Interviewer: The target is a CMP/dCMP-type deaminase domain-containing protein from Chlorovirus.

Target sequence: MSKAEKFYSLACYHAQLFSKDPNTKVAALVIDNNNNIASVGYNGLPRGFEETSDRWEKPMKYNYVVHAEANAIATAARNGVRLDGCSIITTLFPCKECSKLIIQSGIRKVITSKPCKDSSWLESFSFSNEMFDECGIEVEYL

Starting minibinder: DDDDDDDDAADPLAGLSPEEKEEFIEYMLEIIEDMIEYAPKTIKQLRKDGQDEAARKYARSVRRRIRSMRIIIREVENQ

Predicted starting complex, target first:
């Protein structure tokens, strides 16, 4: 296994064990150029927001849930960790909103799975790809 | 962007072979050992610099990360 594959597996296990989303468990790892883990996130409700089953039910959960990428970036900000020049490993291809945060944080590389061709998120992914390409963000598929 | 389909289809897969599980565990243990070796030096320096709150935040974050990684290693071993 490559180092990227090992980190991707770590992200997958992190999502599986710690995300409370009943449908889709997602995680993100931010690693620096020395392969240190700079930040970790999984999809979940905001910190301090009461965890109830109805808040995890579709479609209401989409009003509350924080994506794994956003959580990882926000956690880095809370802890004063610089992400400039880092890579982010995501267990699902980032939506357009998370892609904006990835770019604005100074992350330069995204390592992720290929988007599902039948996904209802395909339009969002097309915007993500356009922004990554024009902004010079490297994308690697595992 | 109301998405009902992807949430149901997107279980992260970690179906590693026995050899790949062993490689994963070895690498995660290396990362843990590095954190254990070097984190105390950072904590000591922060306290010498009068930054006790920063030292406590850093120490807590490192312990949390190590704990989560150990939980993951145990889950992989039990599969």
């Amino acid at each position: 296994m490559s180092k990227a594959e090992k980190f991707y597996s770590l992200a997958c296990y992190h999502a599986q064990l710690f995300s409370k989303d009943p449908n889709t468990k997602v995680a993100a790892l931010v690693i620096d150029n020395n392969n240190n883990i700079a930040s970790v996130g999984y999809n979940g409700l905001p910190r301090g927001f009461e965890e109830t089953s109805d808040r995890w039910e579709k479609p209401m959960k989409y009003n509350y849930v924080v994506h794994a990428e956003a959580n990882a970036i926000a956690t880095a900000a809370r802890n004063g960790v610089r992400l400039d020049g880092c890579s982010i490993i995501t267990t699902l291809f980032p939506c357009k909103e998370c892609s904006k945060l990835i770019i604005q944080s100074g992350i330069r590389k995204v390592i992720t799975s290929k988007p599902c061709k039948d996904s209802s998120w395909l339009e969002s992914f097309s915007f993500s790809n356009e922004m990554f390409d024009e902004c010079g963000i490297e994308v690697e598929y595992l | 962007d109301d998405d009902d389909d992807d949430d149901d289809a997107a279980d992260p897969l970690a179906g590693l072979s026995p050899e790949e599980k062993e490689e994963f565990i070895e690498y995660m243990l290396e990362i843990i050992e590095d954190m254990i070796e070097y984190a105390p030096k950072t904590i000591k320096q922060l306290r010498k610099d009068g930054q006790d709150e920063a030292a406590r935040k850093y120490a807590r974050s490192v312990r949390r990360r190590i704990r989560s990684m150990r939980i993951i290693i145990r889950e992989v071993e039990n599969q």

All structures and binding outcomes discussed here are computed, not measured.

Can methionine in place of the binder's Glu20, with alanine in place of Met28, be regarded as beneficial for binding?

Designer: No, the pair is predicted to be detrimental. In the starting binder's second helix, Glu20 rests against target Met1 and Met28 against target Leu10. The mutant has no reliable pose. Alanine may leave Leu10 uncovered, but either change could be responsible.

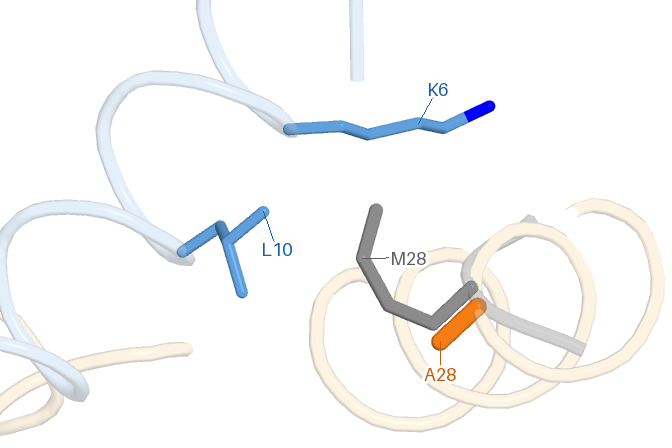
Alanine in place of Met28, overlaid on the earlier pose, with the old side chain gray, the new one orange, and target Lys6 and Leu10 blue. Here and below, any dashes link polar atoms that lie close in one sampled model; the description keeps to bonds found in a majority of the models.

Interviewer: Can a mutant with tryptophan in place of Asp3 out-bind the starting design?

Designer: No, it is predicted to fall short. Asp3, in the first helix, only grazes target Tyr62, Ser120 and Trp121. A large ring might seem suited to those aromatic neighbors, but the mutant cannot be placed with confidence, and the contacts do not explain why.

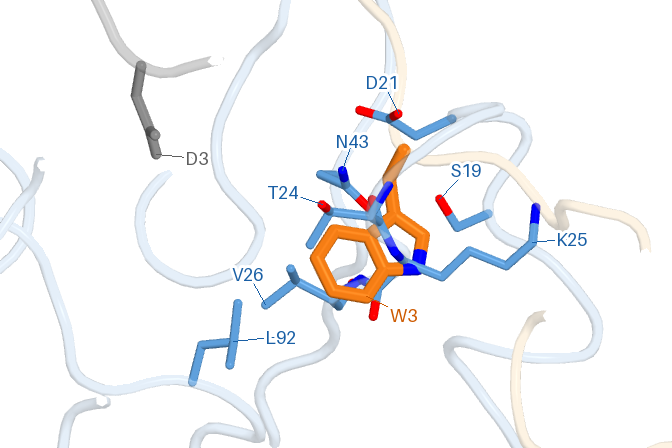
Tryptophan in place of Asp3, overlaid on the earlier pose near target Asp21, Thr24 and Lys25.

Interviewer: Briefly, what does phenylalanine in place of Arg65 do to binding?

Designer: It impairs predicted binding. Arg65, in the third helix, lies against target Ile37 and hydrogen-bonds to its backbone. Phenylalanine's side chain cannot donate that bond, which may be why no dependable pose emerges.

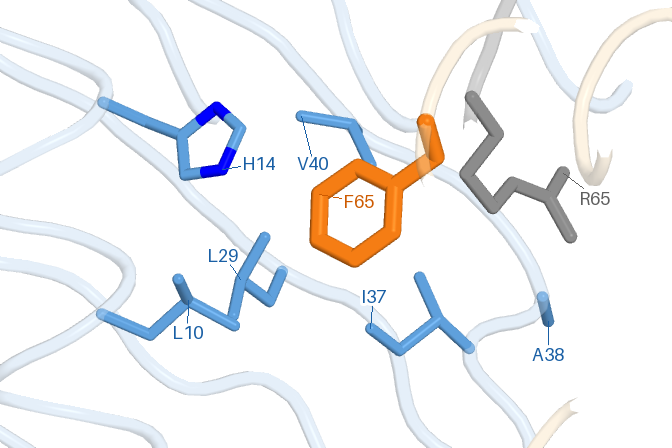
Phenylalanine in place of Arg65, near target Ile37, Ala38 and Val40.

Interviewer: Is the mutant with isoleucine in place of Asp4 predicted to be the better binder?

Designer: No, it is predicted to be worse. Asp4 brushes target Lys58, Tyr62 and Ser120, and the mutant's placement is uncertain. Attraction to the lysine may be lost, though such faint contact is thin evidence.

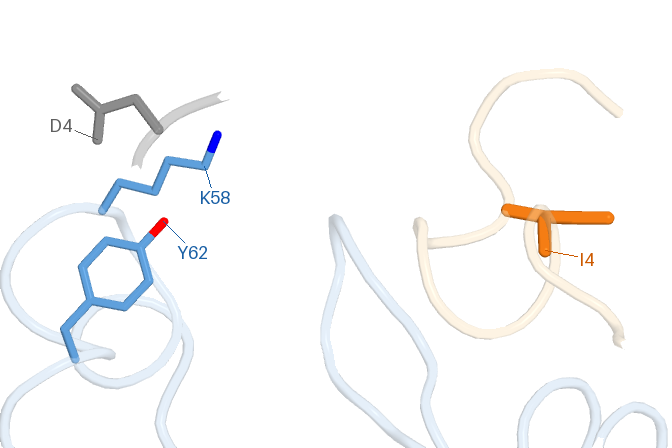
Isoleucine in place of Asp4, overlaid on the earlier pose beside target Lys58 and Tyr62.

Interviewer: Take serine in place of Asp3, alanine in place of Pro12, glutamine in place of Glu75 and histidine in place of Gln79. Is that beneficial?

Designer: No, it is computed to be detrimental. Originally, binder Pro12 meets target Cys12, binder Glu75 leans on target Leu17, and binder Gln79 hydrogen-bonds to target Tyr13. With all these altered and no trustworthy pose, no single change can be blamed.

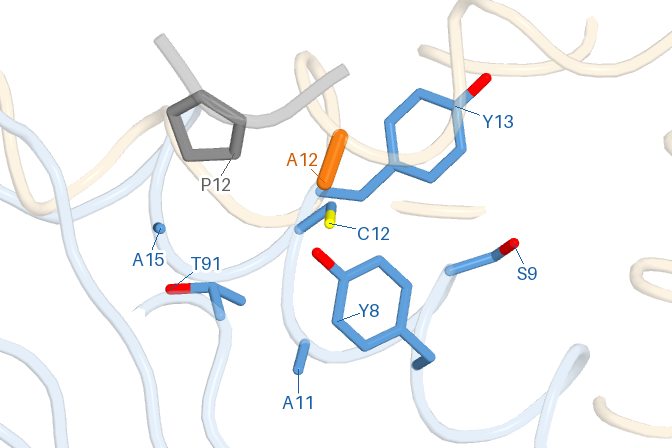
Alanine in place of Pro12, overlaid on the earlier pose near target Ser9, Cys12 and Tyr13.

Interviewer: Can a mutant with tyrosine in place of Glu20 and valine in place of Ile31 out-bind the start?

Designer: No, its modelled binding falls short, and its pose is unresolved. The shorter valine may lose Ile31's hydrophobic contact with target Phe7, or tyrosine may fit poorly beside target Met1.

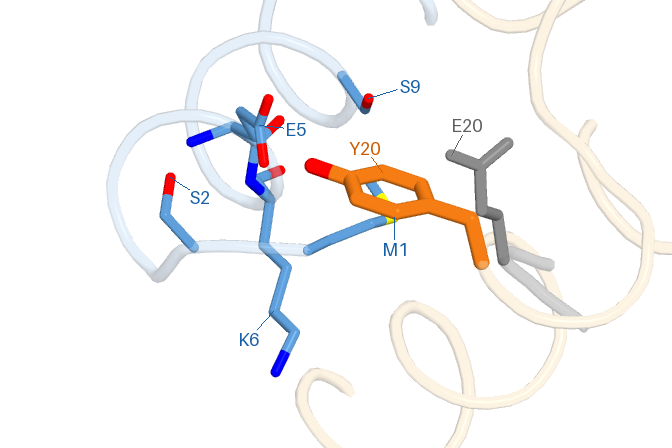
Tyrosine in place of Glu20, overlaid on the earlier pose near target Met1, Glu5 and Lys6.

Interviewer: Briefly, what about glutamate in place of Asp3 with valine in place of Ile71?

Designer: They impair predicted binding, so the starting design remains the current lead. Ile71 sits against target Phe18, and trimming it could loosen that contact, while glutamate preserves the charge at position 3. There is no credible new pose to check this against.

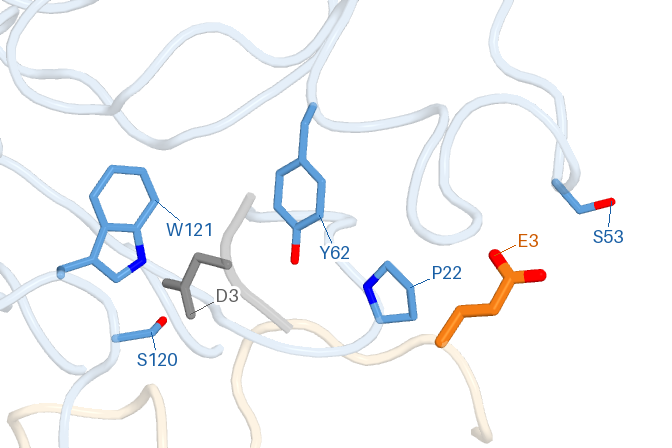
Glutamate in place of Asp3, overlaid on the earlier pose near target Tyr62, Ser120 and Trp121.

Interviewer: With arginine in place of Leu16 and phenylalanine in place of Tyr27, is the binder predicted to be better?

Designer: Yes, far better, and this becomes the current lead. Arg16, in a loop, keeps leucine's contact with target Met1. Phe27, in the second helix, stays against target Lys6 and Phe7 but no longer lies against Lys3. Binder Pro12 gains target Ser9 and Tyr13, and binder Leu13 reaches Met1, while binder Glu20 and Glu23 let go of it.

The ring apparently suffices without its hydroxyl, and the loop may sit better, but neither change is tested alone.

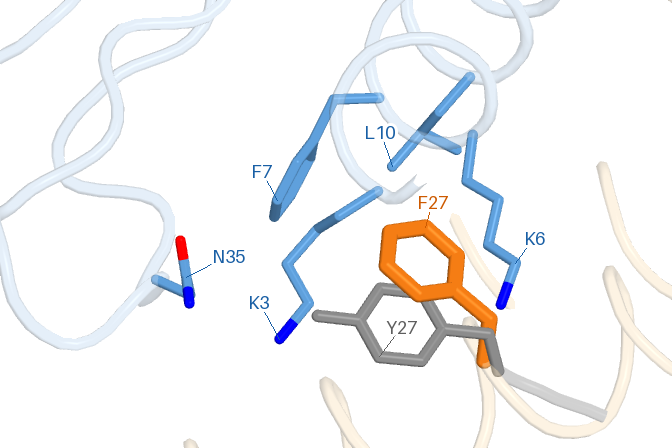
Phenylalanine in place of Tyr27, beside target Lys3, Lys6 and Phe7.

Interviewer: Is it beneficial to put phenylalanine in place of Asp4, threonine in place of Asp8, asparagine in place of Leu46 and tyrosine in place of Ile72?

Designer: No, that is predicted to be highly detrimental. Ile72, in the third helix, nestles among target Leu10, Tyr13, His14 and Phe18, whereas tyrosine retains only Tyr13. Phe4 finds no lasting partner, and Asn46 merely skims target Asn79. Thr8 gains a hydrogen bond to the backbone of target Lys25, but binder Leu13 loses target Met1 and Tyr13. Tyrosine may be too bulky here, though its effect is not isolated.

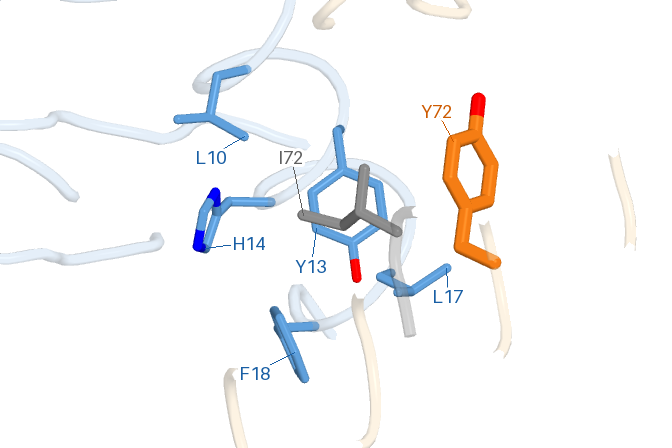
Tyrosine in place of Ile72, among target Leu10, Tyr13, His14 and Phe18.

Interviewer: Can the mutant with only glutamate in place of Asp3 out-bind the current lead?

Designer: No, it roughly ties in the prediction and is not kept. Aspartate just brushes target Lys58, and glutamate has no persistent contact. This hints that Val71 caused the earlier pair's setback, although the background differs.

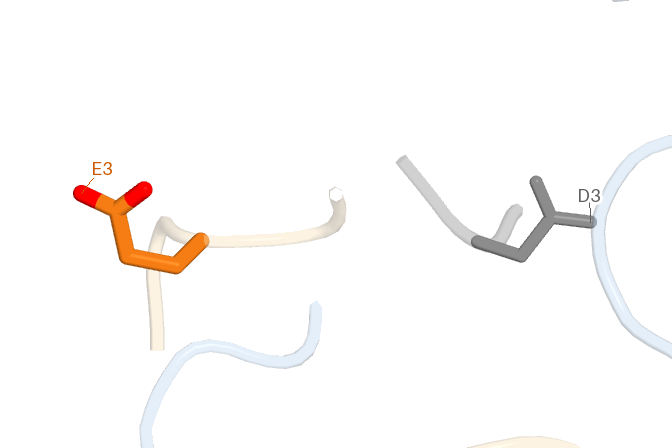
Glutamate in place of Asp3, with the old binder overlaid on the new pose and no target residue close enough to draw.

Interviewer: Briefly, how do histidine in place of Asp3 and histidine in place of Phe27 affect binding?

Designer: They greatly impair predicted binding and leave no reliable pose. A smaller, more polar ring at 27 probably suits target Phe7 and the hydrocarbon stem of Lys6 less well. Losing the acid at binder position 3 may also matter.

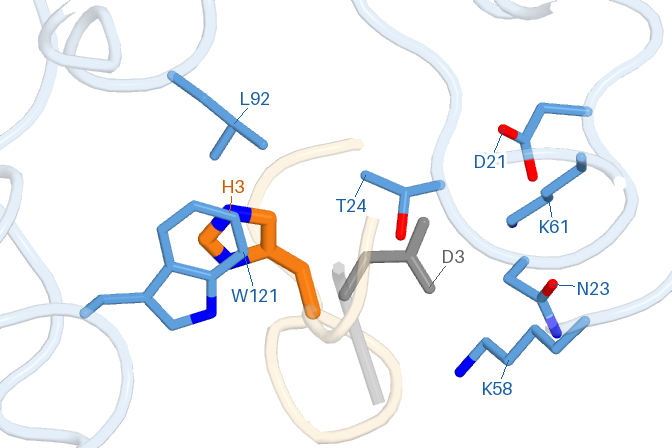
Histidine in place of Asp3, near target Asp21, Lys58 and Trp121.

Interviewer: Is the mutant with asparagine in place of Ser68 predicted to be the better binder?

Designer: Yes, and it becomes the current lead. Both side chains touch target Phe18 from the third helix, and the larger amide may cover that ring more fully. Elsewhere, binder Leu46 gains target Gly80, binder Arg65 trades packing against target Ile37 for a hydrogen bond to the Ala38 backbone, and binder Ile72 loses target Leu10. The benefit could therefore be partly indirect.

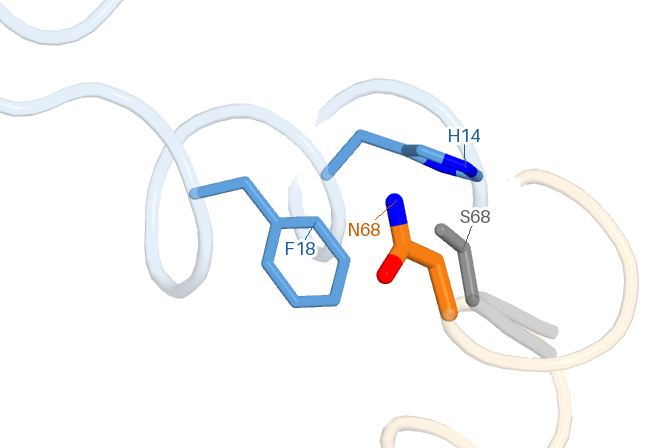
Asparagine in place of Ser68, beside target His14 and Phe18.

Interviewer: Consider asparagine in place of Asp1, proline in place of Ala9, and arginine in place of both Lys21 and Lys57. Can these be regarded as beneficial?

Designer: Yes, they are predicted to be beneficial, and all pass into the current lead. Only position 57, in the third helix, touches the target steadily. Like lysine, arginine lies against target Arg78 despite their shared charge, but it adds a hydrogen bond to that residue's backbone. The backbone of binder Ala10 also gains a bond to target Gln16, perhaps because proline stiffens the loop. Either could contribute.

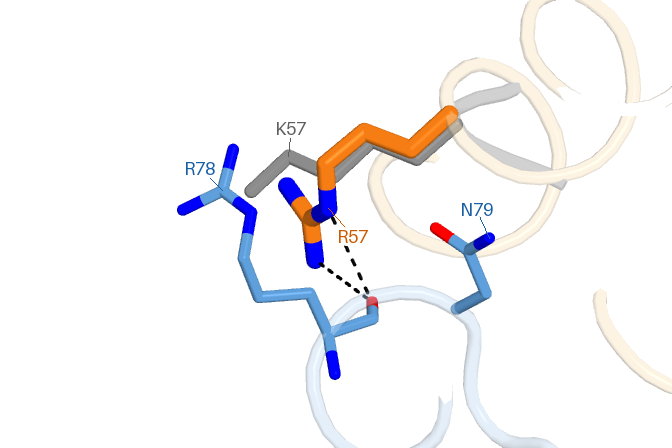
Arginine in place of Lys57, beside target Arg78 and Asn79.

Interviewer: Can a mutant with serine in place of Asn68 and alanine in place of Ile72 out-bind that design?

Designer: No, it is expected to fall far short. Serine still touches target Phe18, but alanine keeps only target Tyr13, giving up His14 and Phe18. Binder Ile71 also loses Phe18. A methyl group probably underfills this site, compounding the return to the less favored serine.

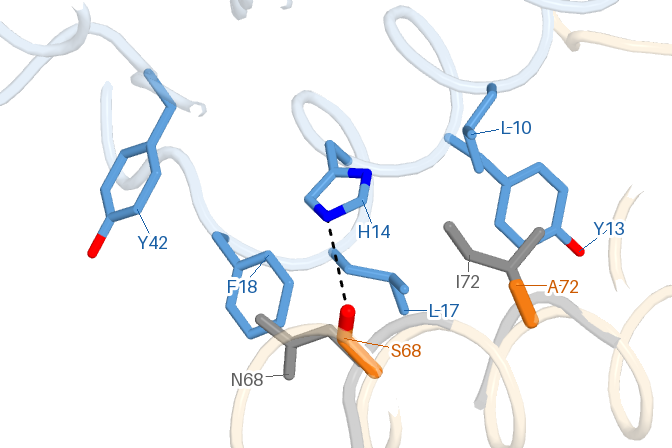
Alanine in place of Ile72 and serine in place of Asn68, near target Tyr13, His14 and Phe18.

Interviewer: Briefly, what comes of serine in place of Pro12, aspartate in place of Glu20, alanine in place of Phe24 and asparagine in place of Gln79?

Designer: They severely impair modelled binding, and the pose shifts. Phe24 spans target Lys6, Ser9, Leu10 and Tyr13, whereas alanine scarcely reaches Tyr13. The other new residues make no stable contact, so the hydrogen bonds from Pro12's backbone to target Ser9 and from Gln79 to Tyr13 disappear. Removing the ring is a plausible cause, but the changes cannot be separated.

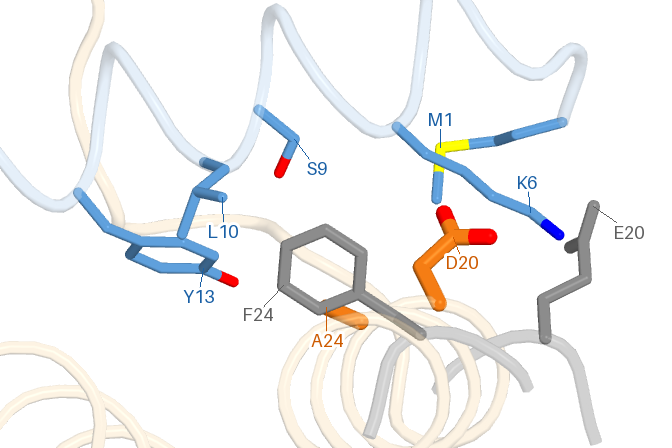
Alanine in place of Phe24 and aspartate in place of Glu20, near target Met1, Lys6, Ser9, Leu10 and Tyr13.

Interviewer: Is binding predicted to be better with lysine in place of Glu20, glycine in place of Asp34, histidine in place of Leu46 and glutamine in place of Arg57?

Designer: No, it is predicted to be worse. Gln57 loses the bond to target Arg78's backbone, and Lys20 only grazes target Met1. Gly34, like aspartate, skims target Asn36, but may destabilize the second helix. His46 keeps target Gly80 and bonds to the Asn79 backbone, apparently without compensating.

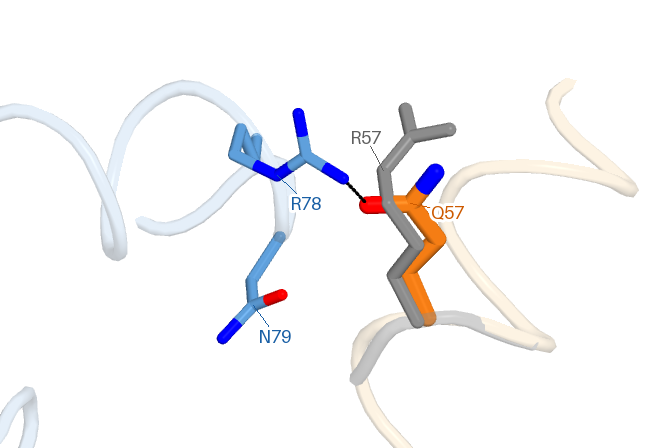
Glutamine in place of Arg57, beside target Arg78 and Asn79.

Interviewer: Which design comes out best overall?

Designer: The one carrying Asn1, Pro9, Arg16, Arg21, Phe27, Arg57 and Asn68. It is predicted to bind far better than the start, with a confidently modelled interface.

Final sequence: NDDDDDDDPADPLAGRSPEEREEFIEFMLEIIEDMIEYAPKTIKQLRKDGQDEAARRYARSVRRRIRNMRIIIREVENQ

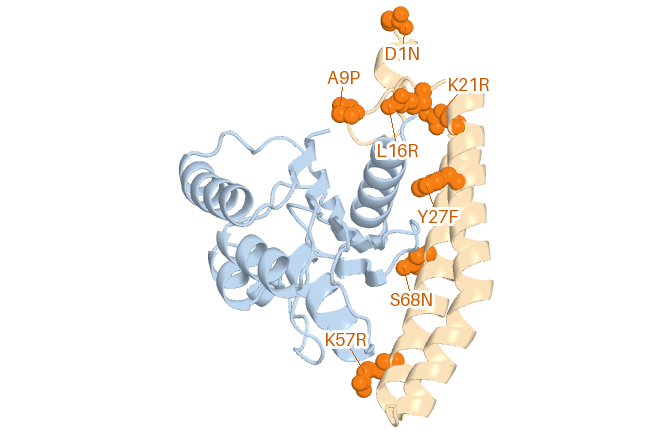
The final complex, with the target pale blue, the binder pale orange and side chains that differ from the start as orange spheres.

Interviewer: What does this target want from a binder?

Designer: The predictions favor hydrophobic cover along the target helix from Lys6 to Phe18. The binder supplies it with aromatic Phe24 and Phe27 and aliphatic Met28, Ile31, Ile71 and Ile72, while asparagine is preferred to serine at 68.

Around that core, they favor a loop holding Pro12 against target Ser9, Cys12 and Tyr13, with binder Arg16 touching target Met1 and forming a salt bridge to Glu5. Long polar side chains suit the edges: binder Arg57 reaches target Arg78's backbone, binder Gln79 bonds to target Tyr13, and arginine outperforms phenylalanine at 65.

They disfavor tryptophan at binder position 3 and isoleucine at 4. They also argue against shrinking the hydrophobic side chains, or putting histidine at 27 or tyrosine at 72, though those lessons come from combined changes.